# Side-chain changes in a nanobody against a glutaredoxin domain

The site posed a mixed chemical problem: lysine and arginine, whose charged ends need water or polar partners, lay among greasy side chains that favor burial. The target was a glutaredoxin domain-containing protein from unclassified Candidatus Aminicenantes, and the binder a 119-residue nanobody. All structures and changes in binding were predicted, not measured.

Target sequence: MDYLLFAYPNCNKCETLKKRLAETETAYAEYNLTQTQGKAKIREFINVIKRDDKGAIILPTLVAHTQGIVRAVINSAEEFDGWSKSRG

Starting binder: EVQLLESGGGLVQPGGSLRLSCAASGRTLSDAVMAWFRQAPGKERELVSEIYPGGTTKYADSVKGRFTISRDNSKNTLYLQMNSLKPEDTAVYYCNALLFPPGQVLVYWGQGTLVTVSS

This is the structural model for those sequences.
């Protein structure tokens, strides 16, 4: 299972999720959305990423995948906890 | 409110050309990452080409050398010049805009315009 994290600097929800990932020793690749590389990378997942009722992408976004196949799209530490428990 | 309106689709013979337009309204999109996506029947939408605010462009391997993305910021319009069209280019083509205001990612889609390449 590989994880990709899309986040902004100065994002409290993003930092909360990163702390949870560190606490569980979950490796992830971080993509900063202020940078071109992060903007390009999130586009690869445009078909699966979650949007709010105003059409904005819900952040943070953590994509769980195996060899490019998306297994989960997680938007909070609480969702990550539920995802982790469901996997065992 | 931002709206994207595609035009220029139609029926064309293999080897032909079409030029797609995407007129944007409600906001100037000169700072947006603009793209063309396409969706063939029974397939997921796929990225065809994108253009960044600084003018950098990218293309899917399947269209390199045949398609050219461009934008005219004075008309708030995105273009896709499609040359040497093949039957496998048959799809609904969508205009897409990504905006990155502080702390947000805003996504806009057009309604799509149908391109059919058939003899």
């Amino acid at each position: 299972m590989d994880y990709l994290l899309f986040a902004y600097p100065n994002c409290n929800k993003c930092e909360t999720l990163k702390k949870r990932l560190a606490e569980t020793e979950t490796a992830y690749a971080e993509y900063n959305l202020t940078q071109t590389q992060g903007k390009a990378k999130i586009r690869e997942f445009i078909n699966v990423i979650k949007r709010d009722d105003k059409g904005a992408i819900i952040l943070p976004t953590l994509v769980a995948h195996t060899q490019g196949i998306v297994r989960a799209v997680i938007n909070s530490a609480e969702e990550f906890d539920g995802w982790s428990k469901s996997r065992g | 409110e931002v709206q994207l309106l595609e035009s220029g689709g139609g029926l064309v013979q293999p080897g032909g050309s079409l030029r797609l337009s995407c007129a944007a309204s409600g906001r100037t999109l000169s700072d947006a990452v603009m793209a063309w996506f396409r969706q063939a029947p029974g397939k997921e939408r796929e990225l065809v080409s994108e253009i960044y605010p600084g003018g950098t462009t990218k293309y899917a391997d399947s269209v390199k050398g045949r398609f050219t993305i461009s934008r005219d910021n004075s008309k708030n319009t995105l273009y896709l010049q499609m040359n040497s069209l093949k039957p496998e280019d048959t799809a609904v083509y969508y205009c897409n805009a990504l905006l990155f205001p502080p702390g947000q990612v805003l996504v806009y889609w057009g309604q799509g315009t149908l391109v059919t390449v058939s003899s």

Numbering runs sequentially along each chain and follows no antibody scheme. Each step altered the best design so far, called the parent. Changes always refer to the binder, whose three variable loops are CDR1, CDR2 and CDR3.

## 1. Asn96→Ser/Leu106→Thr

Were the binder to take on Asn96→Ser/Leu106→Thr, the predicted result would be a large loss of binding. In the parent's CDR3, Asn96 hydrogen-bonded to target Arg43 and Leu106 rested against target Ala56. The variant could not be placed reliably, but serine may have been too short and threonine too polar for those roles.

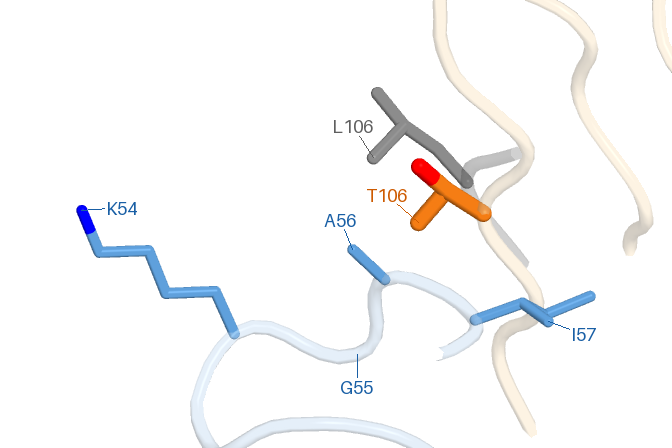
Leu106→Thr near target Gly55, Ala56 and Ile57, with the old side chain gray, the new one orange and target residues blue. Each close-up shows one of several predicted models, with close polar atoms joined by dashes; the text counts only contacts that most of the models share.

## 2. Ala35→Ser/Pro101→Thr

With Ala35→Ser/Pro101→Thr applied, predicted binding was reduced. Ala35 in CDR1 had grazed target Arg43, and the backbone of Pro101 in CDR3 had hydrogen-bonded to target Tyr8. No dependable pose emerged, though losing proline's rigid ring may have loosened the loop.

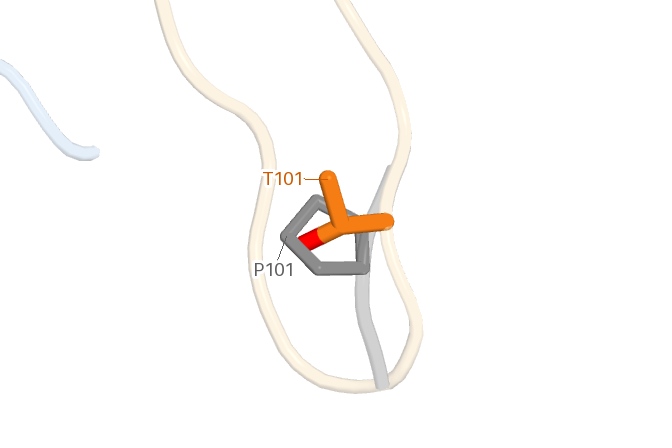
Pro101→Thr, with no target residue near enough to draw.

## 3. Ala35→Glu/Phe100→Asp

The binder bearing Ala35→Glu/Phe100→Asp was predicted to stick far worse than the parent. Its placement was uncertain. Acids might seem suited to a basic site, but aspartate could hardly replace the packing of CDR3's Phe100 against target Lys39, and glutamate may have crowded the space beside target Arg43.

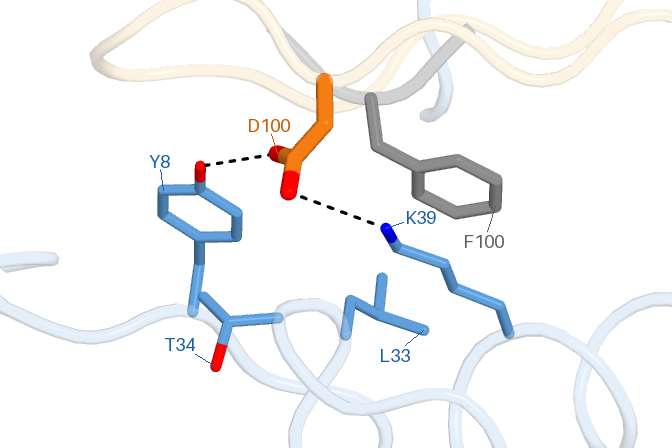
Phe100→Asp near target Tyr8, Leu33 and Lys39.

## 4. Phe100→Val/Val105→Leu

Computed binding after Phe100→Val/Val105→Leu was far worse than the parent's. Val105 in CDR3 had both packed against target Ile57 and paired with it backbone to backbone. No trustworthy pose resulted. Both replacements were hydrophobic, suggesting that shape mattered as well as greasiness.

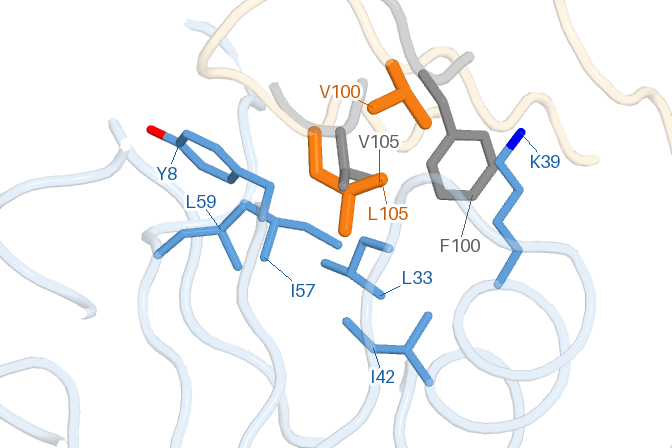
Phe100→Val/Val105→Leu near target Lys39, Ile42, Ile57 and Leu59.

## 5. Leu98→Tyr/Phe100→Tyr

Were the binder to adopt Leu98→Tyr/Phe100→Tyr, a loss of binding would be expected. These CDR3 residues had lain against target Arg43 and Lys39, respectively. The variant's contacts were unresolved; a ring may have been too bulky at 98, or a hydroxyl unwelcome at 100.

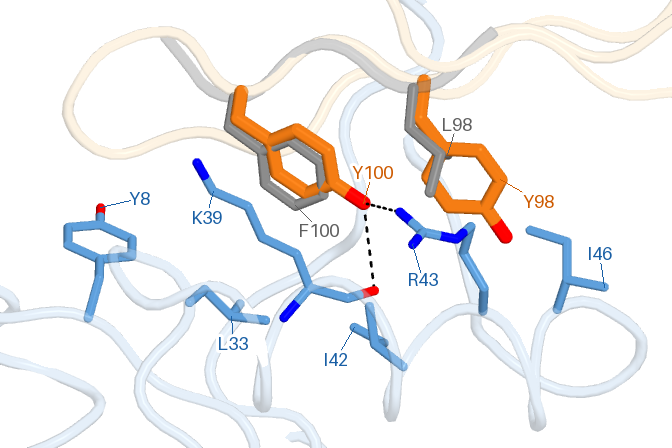
Leu98→Tyr/Phe100→Tyr near target Lys39, Ile42, Arg43 and Ile46.

## 6. Glu50→Asp/Phe100→Gln

With Glu50→Asp/Phe100→Gln applied, modelled binding was sharply reduced. Glu50 in CDR2 had formed a salt bridge with target Arg43. Aspartate kept the charge but shortened its reach, while glutamine removed the ring beside target Lys39. Either could have contributed, and no reliable pose was available to say which.

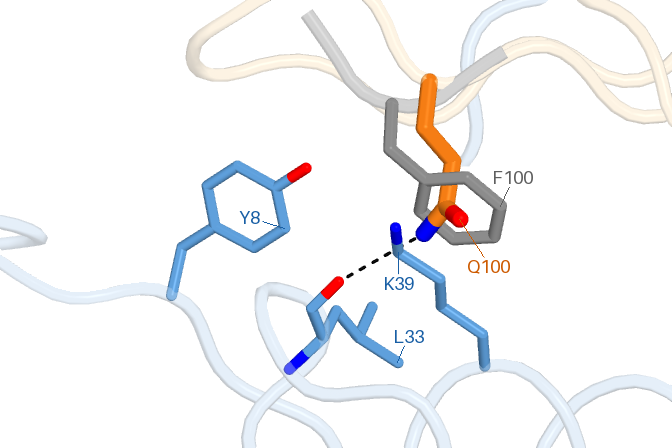
Phe100→Gln near target Tyr8, Leu33 and Lys39.

## 7. Val33→Leu/Leu98→Ile

The binder bearing Val33→Leu/Leu98→Ile was predicted to stick about as well as the parent. In CDR1, Val33 had only brushed target Arg43, whereas leucine packed against it and made a backbone hydrogen bond. Ile98 kept the contact with Arg43 and added target Ile46. The extra contacts brought no evident benefit, and the starting design remained the parent.

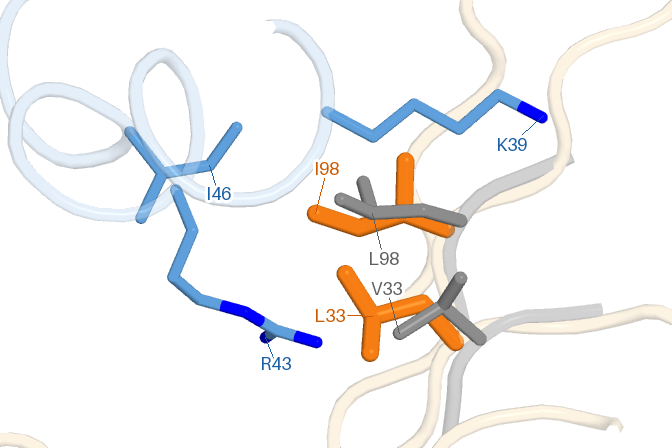
Val33→Leu/Leu98→Ile near target Lys39, Arg43 and Ile46.

## 8. Asn96→Leu/Leu98→Phe

Predicted binding after Asn96→Leu/Leu98→Phe was much worse than the parent's. Both original residues had engaged target Arg43. The variant's pose was doubtful, but a leucine side chain cannot make asparagine's hydrogen bond, and phenylalanine may have overfilled the neighboring space.

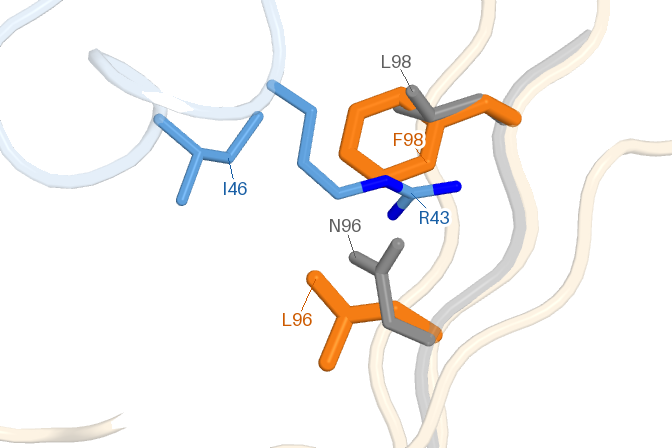
Asn96→Leu/Leu98→Phe near target Arg43 and Ile46, with the variant laid onto the parent's pose.

## 9. Val33→Asp/Met34→Val

Were the binder to take on Val33→Asp/Met34→Val, the predicted result would be improved binding. Asp33 made a backbone hydrogen bond to target Arg43, while position 34, also in CDR1, still only skimmed that residue. Elsewhere, Leu98 reached target Ile46, Val107 gained backbone hydrogen bonds to target Arg51 and Gly55, and Pro101 lost its bond to target Tyr8.

Leucine at 33 had also bonded to Arg43 without a net gain, so aspartate's negative charge or the change at 34 may have mattered more. This variant became the parent.

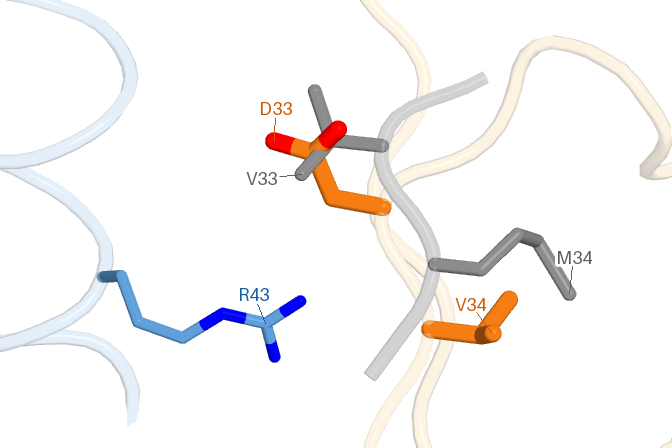
Val33→Asp/Met34→Val near target Arg43.

## 10. Leu98→Phe/Gln104→His

With Leu98→Phe/Gln104→His applied, computed binding was reduced. Leu98 had fitted against target Arg43 and Ile46, and Gln104 in CDR3 had made a backbone hydrogen bond to target Tyr8. Although no pose was dependable, the result again suggested limited room for a ring at 98.

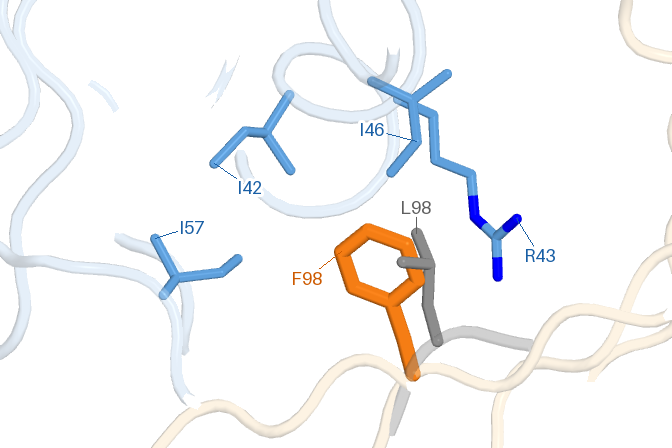
Leu98→Phe near target Ile42, Arg43, Ile46 and Ile57.

## 11. Ala32→Leu/Tyr52→Phe

The binder bearing Ala32→Leu/Tyr52→Phe was predicted to stick better than the parent. Position 32 in CDR1 made no lasting contact before or after. Tyr52 in CDR2 had made none in the parent, but phenylalanine settled against target Ala40, whose methyl group plausibly suited a ring without a hydroxyl. Pro101 regained its bond to target Tyr8, while the contacts that Leu98 and Val107 had gained in step 9 disappeared. Both changes were carried forward, their separate effects unknown.

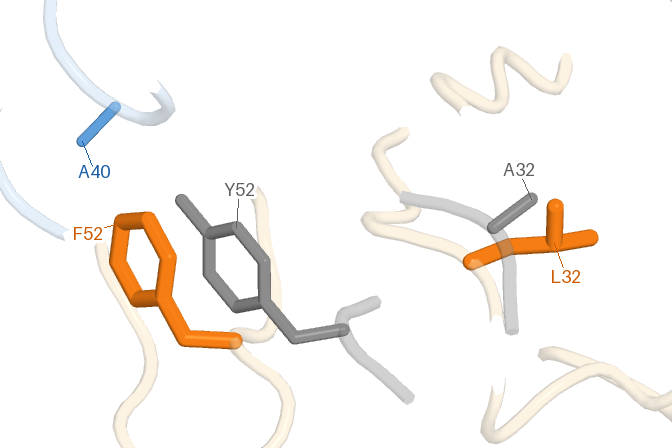
Ala32→Leu/Tyr52→Phe near target Ala40.

## 12. Phe100→Tyr/Gly103→Phe

Modelled binding after Phe100→Tyr/Gly103→Phe was worse than the parent's. Phe100 had covered target Lys39 and Ile42; tyrosine kept only Lys39. Gly103 in CDR3 had lightly touched target Tyr8 and Leu59, whereas phenylalanine lay against Tyr8 and Asn10. The new packing perhaps failed to offset the loss of Ile42 or of glycine's backbone freedom.

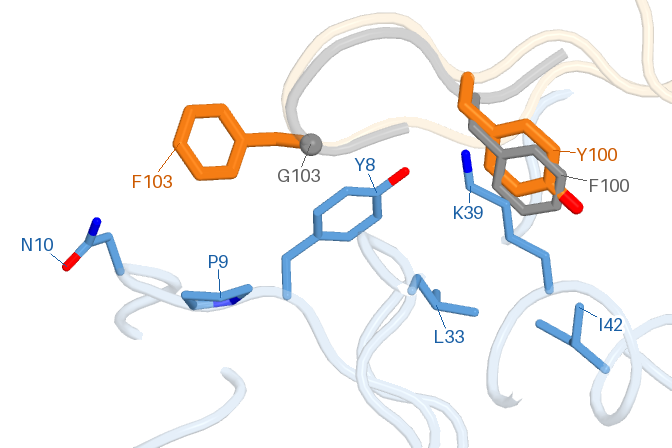
Phe100→Tyr/Gly103→Phe near target Tyr8, Asn10, Lys39 and Ile42.

## 13. Leu29→Ile/Gly54→Asp

Were the binder to adopt Leu29→Ile/Gly54→Asp, improved binding would be expected. Neither position 29 in CDR1 nor 54 in CDR2 touched the target consistently, before or after, so contacts did not explain the result. Altered loop shape or longer-range attraction to the basic site was possible. This variant became the parent.

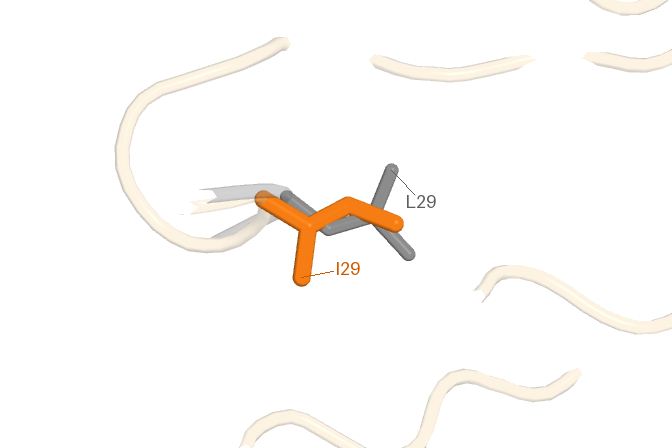
Leu29→Ile, with no target residue within drawing range.

## 14. Asp33→His/Val107→Ala

With Asp33→His/Val107→Ala applied, predicted binding was greatly reduced. His33 kept the backbone hydrogen bond to target Arg43 and added packing against target Lys39, but gave up the negative charge. Val107 in CDR3 had nestled among target Ile46, Arg51 and Ile57, whereas alanine only grazed Ile46, Arg51 and Gly55. Underfilling this largely greasy patch was a likely contributor.

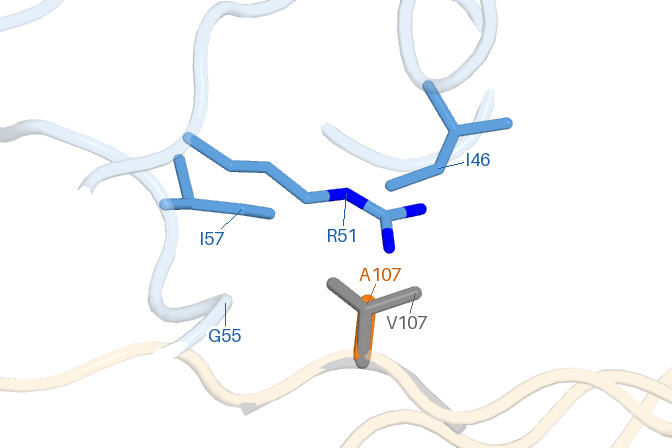
Val107→Ala near target Ile46, Arg51, Gly55 and Ile57.

## 15. Pro101→Tyr/Val107→Thr

The binder bearing Pro101→Tyr/Val107→Thr was predicted to stick far worse than the parent. It could not be positioned with confidence. Threonine resembles valine in shape but would bring a hydroxyl toward the target's isoleucines, and losing proline may have disturbed the backbone that bonded to target Tyr8.

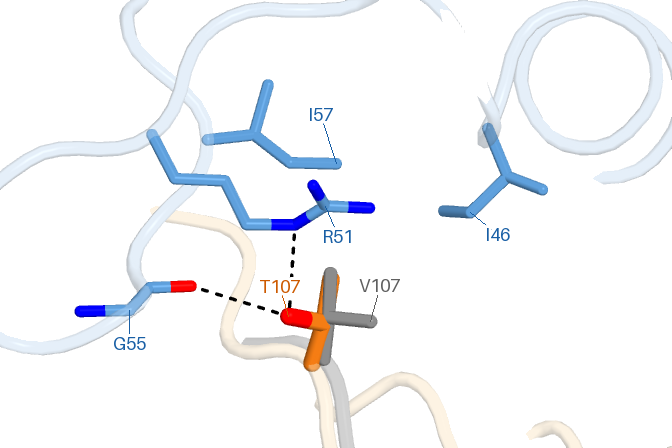
Val107→Thr near target Ile46, Arg51, Gly55 and Ile57.

## 16. Leu98→Arg/Val107→Ser

Computed binding after Leu98→Arg/Val107→Ser was far worse than the parent's. The new contacts could not be established. Arginine would put positive charge beside target Arg43, where leucine had packed, and serine was probably too small and polar to replace valine against target Ile46 and Ile57.

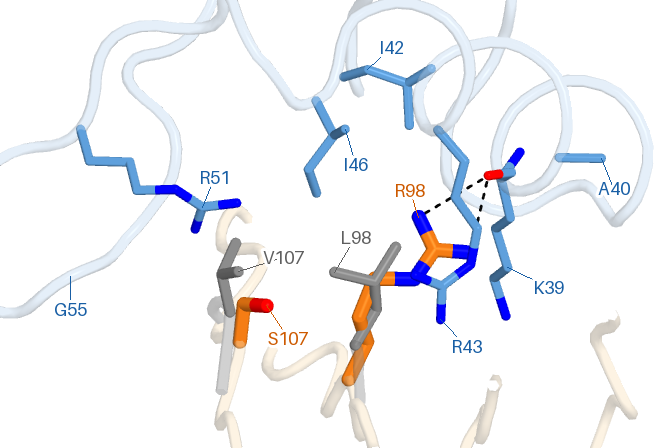
Leu98→Arg/Val107→Ser near target Arg43, Ile46 and Arg51.

## The final design and what the target wants

The best design came from step 13 and carried Leu29→Ile/Ala32→Leu/Val33→Asp/Met34→Val/Tyr52→Phe/Gly54→Asp. It was predicted to bind far better than the starting binder, with moderate confidence in the modelled interface.

Final binder: EVQLLESGGGLVQPGGSLRLSCAASGRTISDLDVAWFRQAPGKERELVSEIFPDGTTKYADSVKGRFTISRDNSKNTLYLQMNSLKPEDTAVYYCNALLFPPGQVLVYWGQGTLVTVSS

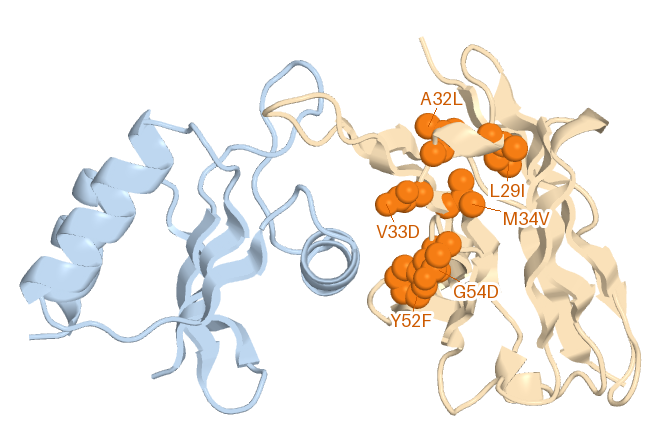
The final complex, with the target pale blue, the binder pale orange and the side chains that differ from the start as orange spheres.

Because changes came in pairs, preferences at single positions remained inferences. The predictions favored surrounding target Arg43 with a long acid at binder position 50, a hydrogen-bonding amide at 96 and the backbone of Asp33, with packing from Ala35, framework Phe37 and leucine or perhaps isoleucine at 98. Two further framework residues, never varied, also contributed: Trp109 against target Ile46, and the backbone of Arg45 bonded to target Asn47.

The predictions also favored keeping the original CDR3: Phe100 over target Lys39 and Ile42, the Pro101 and Gln104 backbones bonded to target Tyr8, Val105 and Leu106 along target Ile57 and Ala56, and Val107 among target Ile46, Arg51 and Ile57. Gains came with changes in CDR1 and CDR2, including two added acids and phenylalanine at 52 against target Ala40. They disfavored variants with a ring or positive charge at 98, smaller or more polar side chains at 100 or 107, a shortened acid at 50, or replacements for Asn96 or Pro101.